Designing a minibinder against a zebrafish phosphatase domain

The starting design is a helical minibinder of 92 residues that rests its first, second and fourth helices against the tyrosine-protein phosphatase domain of serine/threonine/tyrosine-interacting-like protein 2 from Danio rerio. Every structure and binding outcome here is computed, not measured.

Target: SPVDEVWPNVFIAEKSVAVNKGRLKRLGITHVLNAAHGTGVYTGPLFYSGMNIHYMGIEVDDFPDADISPHFRSCAEFLDDALLTHRGKVLVDSMMGVSRSAVLVAAYLMIFQNMSIMEALLEIRKKRAISPNEGFIKQLRQLNETLME

Starting binder: ESNEEFNKAVEKIMKEADELLKKYGIKPKDGPQLLIYEVFLALIQYGIEQAEESYKEFKKFIKKHYGNGKDKELVKEFAEKLRKSAKERAEQ

The two are predicted to dock like this:
């Protein structure tokens, strides 16, 4: 599926959904976290102009040596704020919606829903066939150790 | 792997692990949780076959180290071994 609701009001999607304004409107998306900003999915605040969409973009490539971990907390805070403060619906997109976006949602579940790395990834996998790259899994393991200190 | 096959594998491993730990009087929080994590991470990263192989190694560890399987440092060492072996098997 090009888009799946993997947590209440949290959607993971591929590029084709992120660029489809009509579909985002029908889904009721209020927030977009673009995990491939400038690296494949060329959206932004201007692209969504007039839709009242809160936008956050991170620029990270989907390969094991890329460092996505500096974005874990800020992206998790963006999701938490969207869900609790705004009572909205968040789309988290990347090129294929299986690695970068999955890892950022997992980090949110770990930080704000007190899940272990295993619980977070299994929860997402129940709804979407994700395939995070090996380096991002390593970075999530490191986050897990920090949270369990 | 289909979502149905994945979910079935998760349920089977969870049930068997719970029964095994109960048999040896081991609570999940006493140490083996880290090993169960590695089994499920192998499932996500490498698929059902590698998860089943990792689970077999987990069973052998529990049976061989009854009582000692609660040793946090021993569990950590075996978790790393489990992680490395799953990766090596997947790369063949």

Binder residues F6, V10, F40 and I44 gather around target L122, with F40 also reaching target M118 and I44 reaching L121. Binder Y37 lies against target S116 and M118, L41 against I117, and Q45 against I137. Binder N3 hydrogen-bonds to target R125, while E38 and K87 form salt bridges with target R141 and E134, respectively. Binder R83 sits beside R141, although both are positive.

Each trial alters the current lead, the best design so far. All swaps are in the binder, and residues numbered above 100 are the target's.

Trial 1. What happens to predicted affinity when F40R/R83W is introduced?

Result: It falls sharply, and no reliable bound arrangement emerges. F40R puts a charge where a helix 2 ring covered target M118 and L122, while R83W puts a bulky ring beside R141. Burying arginine is probably costly, but the swaps cannot be judged separately.

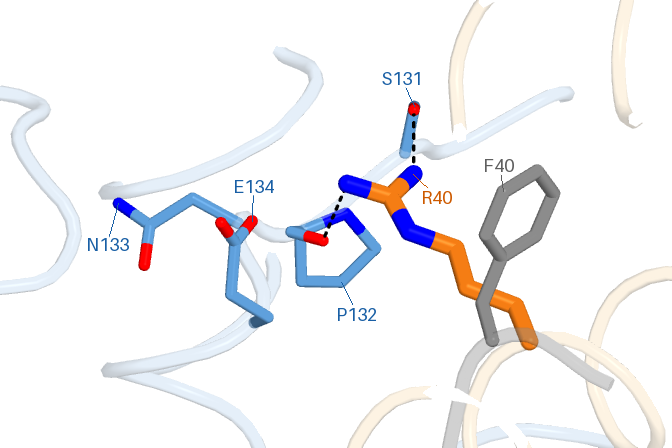
F40R near target S131, P132, N133 and E134, with the old binder overlaid on the new pose, the old side chain gray, the new one orange and target residues blue. Dashes in these pictures mark polar contacts in a single prediction; the text follows the consensus of the predictions, so the two can differ.

Trial 2. How does modelled binding shift, if at all, with K72P/E91K?

Result: It hardly shifts, so the starting design stays. Neither helix 4 position holds a lasting contact with the target, before or after. Elsewhere, gains and losses may cancel: binder E1 gains a salt bridge to target R125, for example, while Y37 leaves S116.

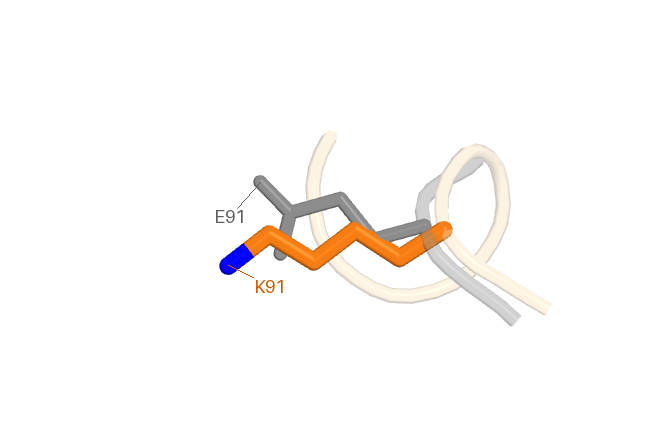
E91K, with the old binder overlaid on the new pose and no target residue near enough to draw.

Trial 3. Does V10R/Q45F raise predicted binding?

Result: It doesn't; it lowers it greatly, and the binder cannot be placed with confidence. V10, on helix 1, touched target L122, and Q45, on helix 2, touched I137. A long, charged arginine seems ill suited to the leucine patch, and phenylalanine may crowd the glutamine's site.

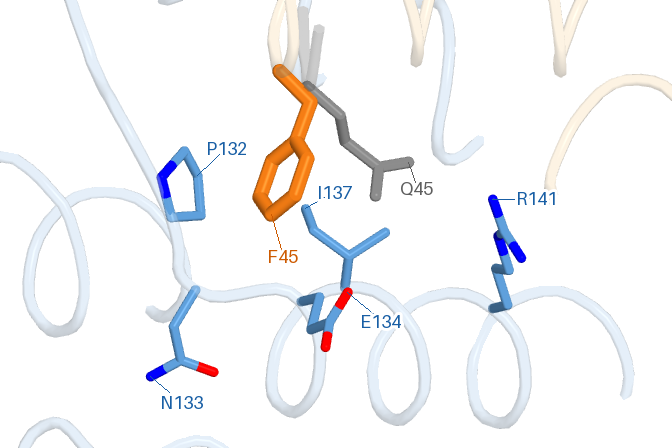
Q45F with target P132, N133, E134, I137 and R141.

Trial 4. If the binder carried L41W/Q45W, would its binding be expected to strengthen?

Result: No, it would weaken severely, with no dependable pose. These positions, a turn apart on helix 2, met target I117 and I137. Two tryptophans may be more than that space can hold.

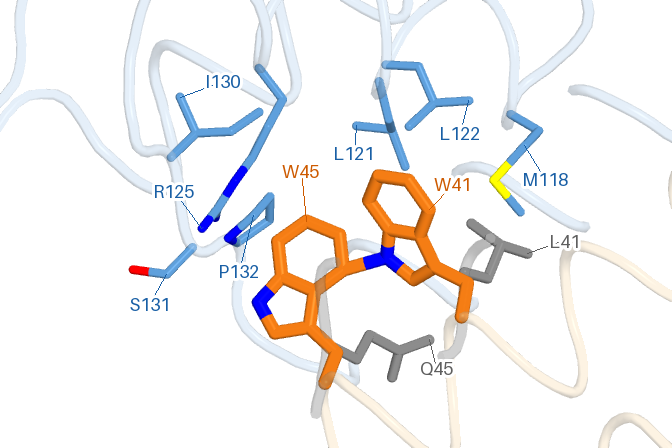
Q45W and L41W with target M118, L121, L122, R125, I130, S131 and P132.

Trial 5. Where does G69L/E73K stand relative to the current lead in computed binding?

Result: Ahead, and both swaps are carried forward. Neither loop position 69 nor helix 4 position 73 steadily touches the target in either form. Binder L41 gains contact with target R141, and Y37 loses its hydrogen bond to S116, but these changes do not clearly explain the gain.

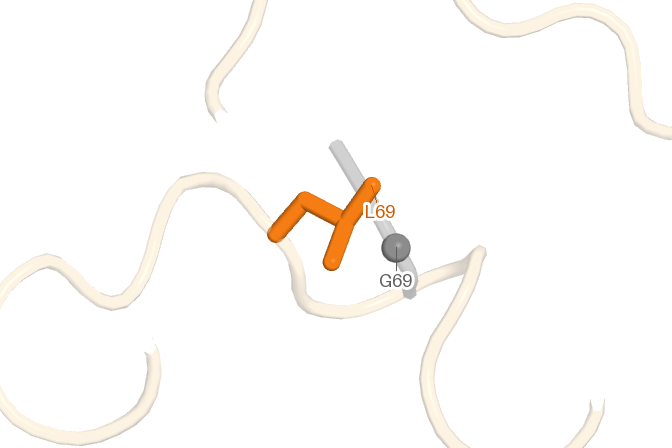
G69L, with no target residue near enough to draw.

Trial 6. Is Y37Q/F40R predicted to outperform the current lead?

Result: No, it underperforms badly, and its placement is uncertain. The two helix 2 rings covered target S116, I117, M118 and L122. Polar replacements probably cannot shield this largely hydrophobic surface, a reading that also fits F40R in trial 1.

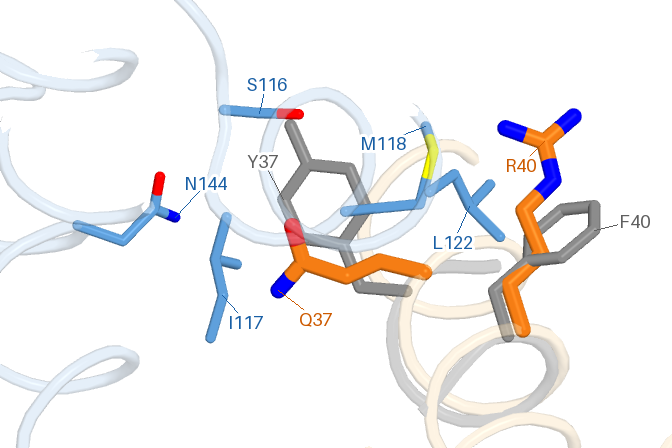
Y37Q and F40R with target S116, I117, M118, L122 and N144.

Trial 7. What happens to modelled affinity with F6E/Q45Y?

Result: It drops steeply, leaving no trustworthy bound structure. Binder F6 lay against target L122 and R125. Glutamate could attract the arginine but would cover the leucine poorly, and tyrosine again adds bulk where Q45 met I137. Either swap could be responsible.

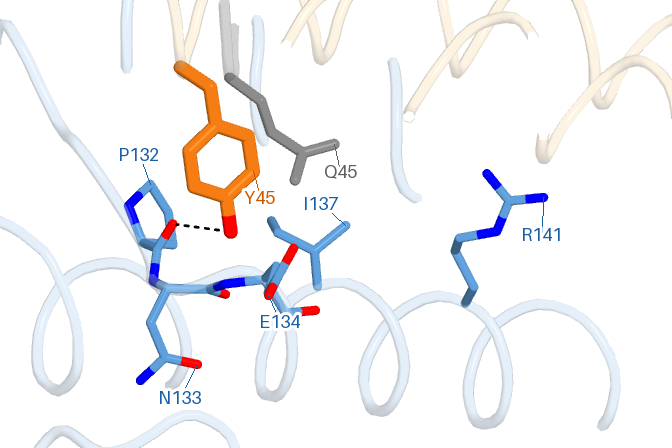
Q45Y with target P132, N133, E134, I137 and R141.

Trial 8. Which way, if any, does predicted binding shift with N3Q/M14K?

Result: Upward, making this the current lead. On helix 1, the longer Q3 keeps a hydrogen bond to target R125, adds one to its backbone and rests against K126. M14 only grazed target M118 and L122, and K14 just brushes L122. The extra reach at position 3 may help, though neither swap is tested alone.

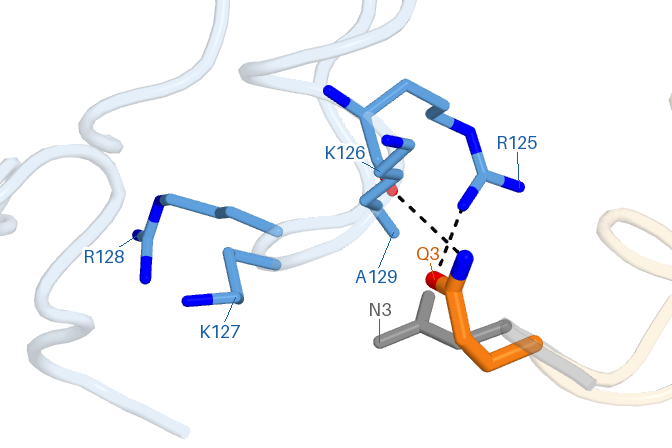
N3Q with target R125, K126, K127, R128 and A129.

Trial 9. Does V10F/L41V raise computed binding?

Result: It doesn't; it lowers it substantially. Binder F10 still meets target L122, but F40 loses that contact, perhaps displaced by the new ring. Where L41 reached target I117, I137 and R141, the shorter valine only skims the latter two, suggesting a gap in the packing.

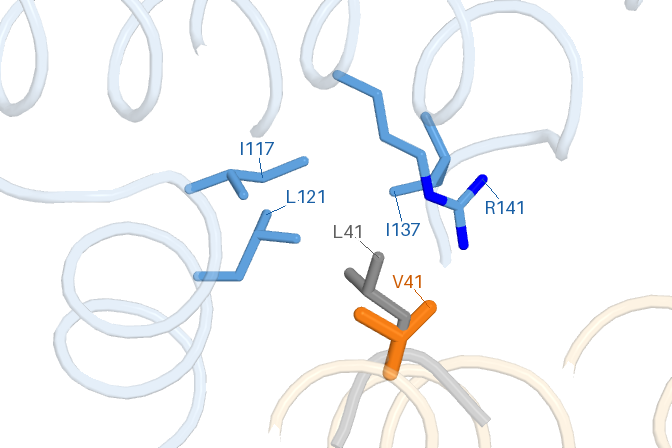
L41V with target I117, L121, I137 and R141.

Trial 10. If the binder carried Q45Y/R83E, would its predicted binding get stronger?

Result: No, it would be much weaker. Y45 keeps contact with target I137, adds N133 and E134, and hydrogen-bonds to the backbone from P132 to E134. E83 turns a like-charge pairing with R141 into a salt bridge. These attractive contacts do not explain the drop, but binder L41 leaves I117 and R141 for M118, hinting that helix 2 is unseated.

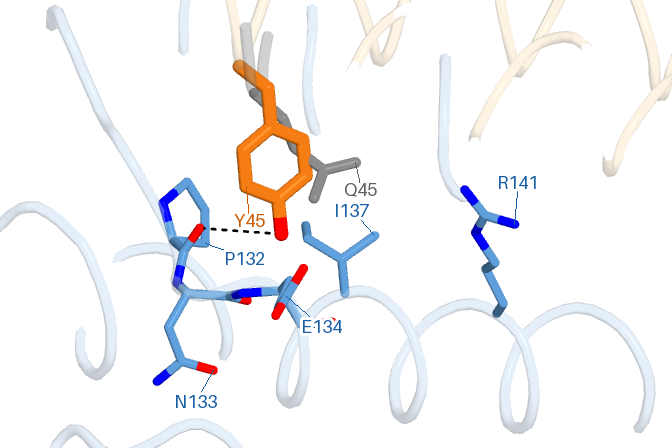
Q45Y with target P132, N133, E134, I137 and R141.

Trial 11. Where does Q3N/Y37M stand against the current lead in modelled binding?

Result: Ahead, and both swaps are kept. The restored N3 hydrogen-bonds to target R125 and the K126 backbone, and the backbone of binder E1 now bonds to R125. M37 touches only I117, where tyrosine spanned S116 to M118, and L41 lets go of I137. Flexible methionine may fit better, but its share is not isolated. Both amides at position 3 appear workable.

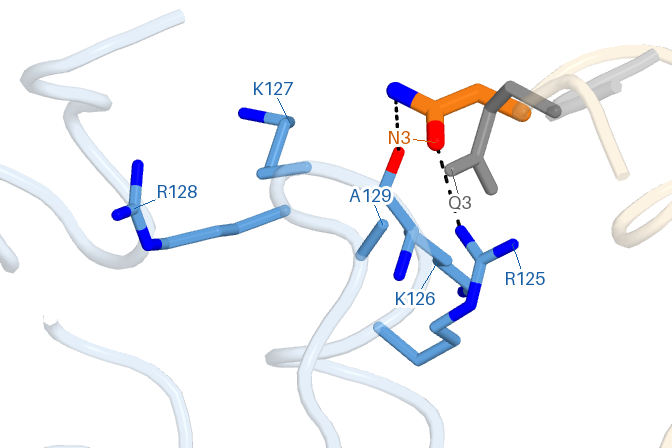
Q3N with target R125, K126, K127, R128 and A129.

Trial 12. Is L41W/K87L expected to bind better than the current lead?

Result: No, it falls far short. W41 meets target E134 and I137 instead of I117 and R141, while binder M37 loses I117 and Q45 loses I137. On helix 4, L87 touches E134 but cannot form lysine's salt bridge. Crowding and the missing charge pair may both contribute.

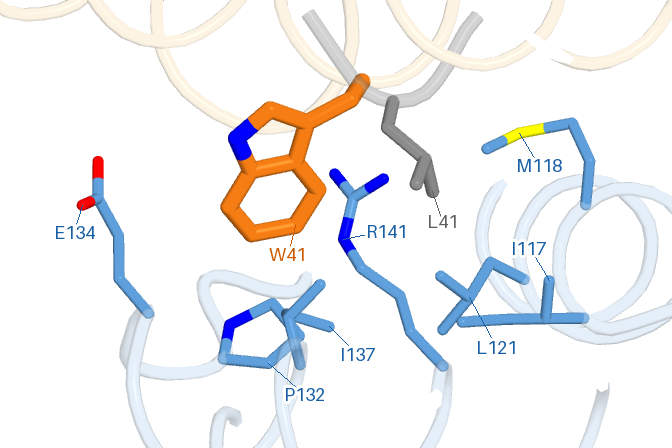
L41W with target I117, M118, L121, P132, E134, I137 and R141.

Trial 13. What happens to predicted affinity when F6Q/D71N is introduced?

Result: It falls. Q6 stays against target R125 and hydrogen-bonds to it, but both this position and binder I44 lose L122. Loop position 71 has no lasting target contact either way. New hydrogen bonds along helix 1 apparently fail to repay the lost hydrophobic packing.

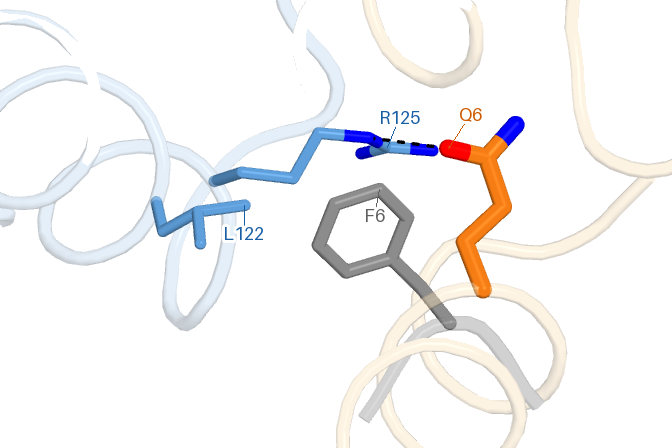
F6Q with target L122 and R125.

Trial 14. How does computed binding shift, if at all, with E1Q/R83E?

Result: It stays about level, and the current lead is unchanged. Binder position 1 bonds to target R125 through its backbone, whichever side chain it carries. E83 stays against R141 and gains a salt bridge, without evident benefit. This tolerance suggests that Q45Y was the larger problem in trial 10.

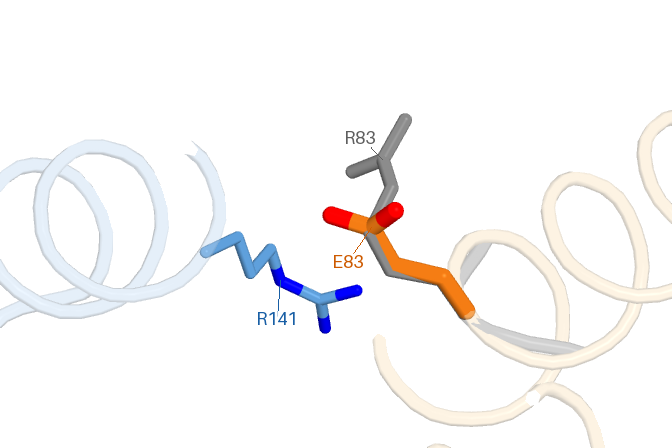
R83E with target R141.

The best design comes from trial 11. It carries M14K/Y37M/G69L/E73K and is predicted to bind far better than the start, with a confidently modelled interface.

Final binder: ESNEEFNKAVEKIKKEADELLKKYGIKPKDGPQLLIMEVFLALIQYGIEQAEESYKEFKKFIKKHYGNLKDKKLVKEFAEKLRKSAKERAEQ

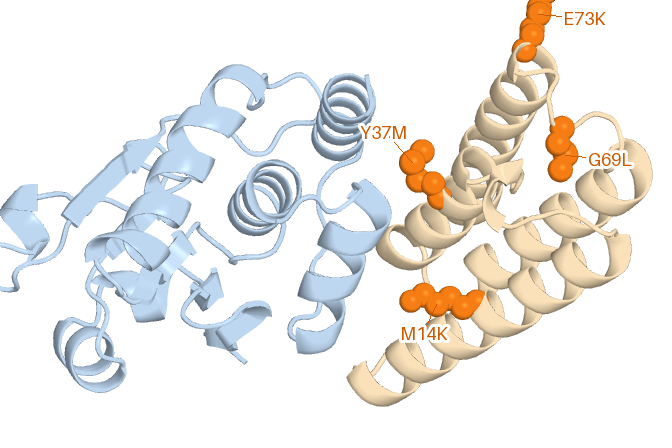
The final complex, with the target pale blue, the binder pale orange and side chains that differ from the start as orange spheres.

The predictions favor hydrophobic cover for target I117, M118, L121 and L122, supplied by aromatic binder residues at 6 and 40, a compact valine at 10, and medium-sized nonpolar side chains at 37, 41 and 44. Around this core they favor an amide at 3 for target R125 and K126 and glutamine at 45 beside I137, with E38 and K87 kept opposite R141 and E134. Because the swaps came in pairs, these preferences are inferences. The predictions argue against charged or polar residues at 6, 10 and 40, a ring at 10 or 45, and enlarging or shrinking L41. Extra hydrogen bonds and salt bridges do not appear worth a disturbed core.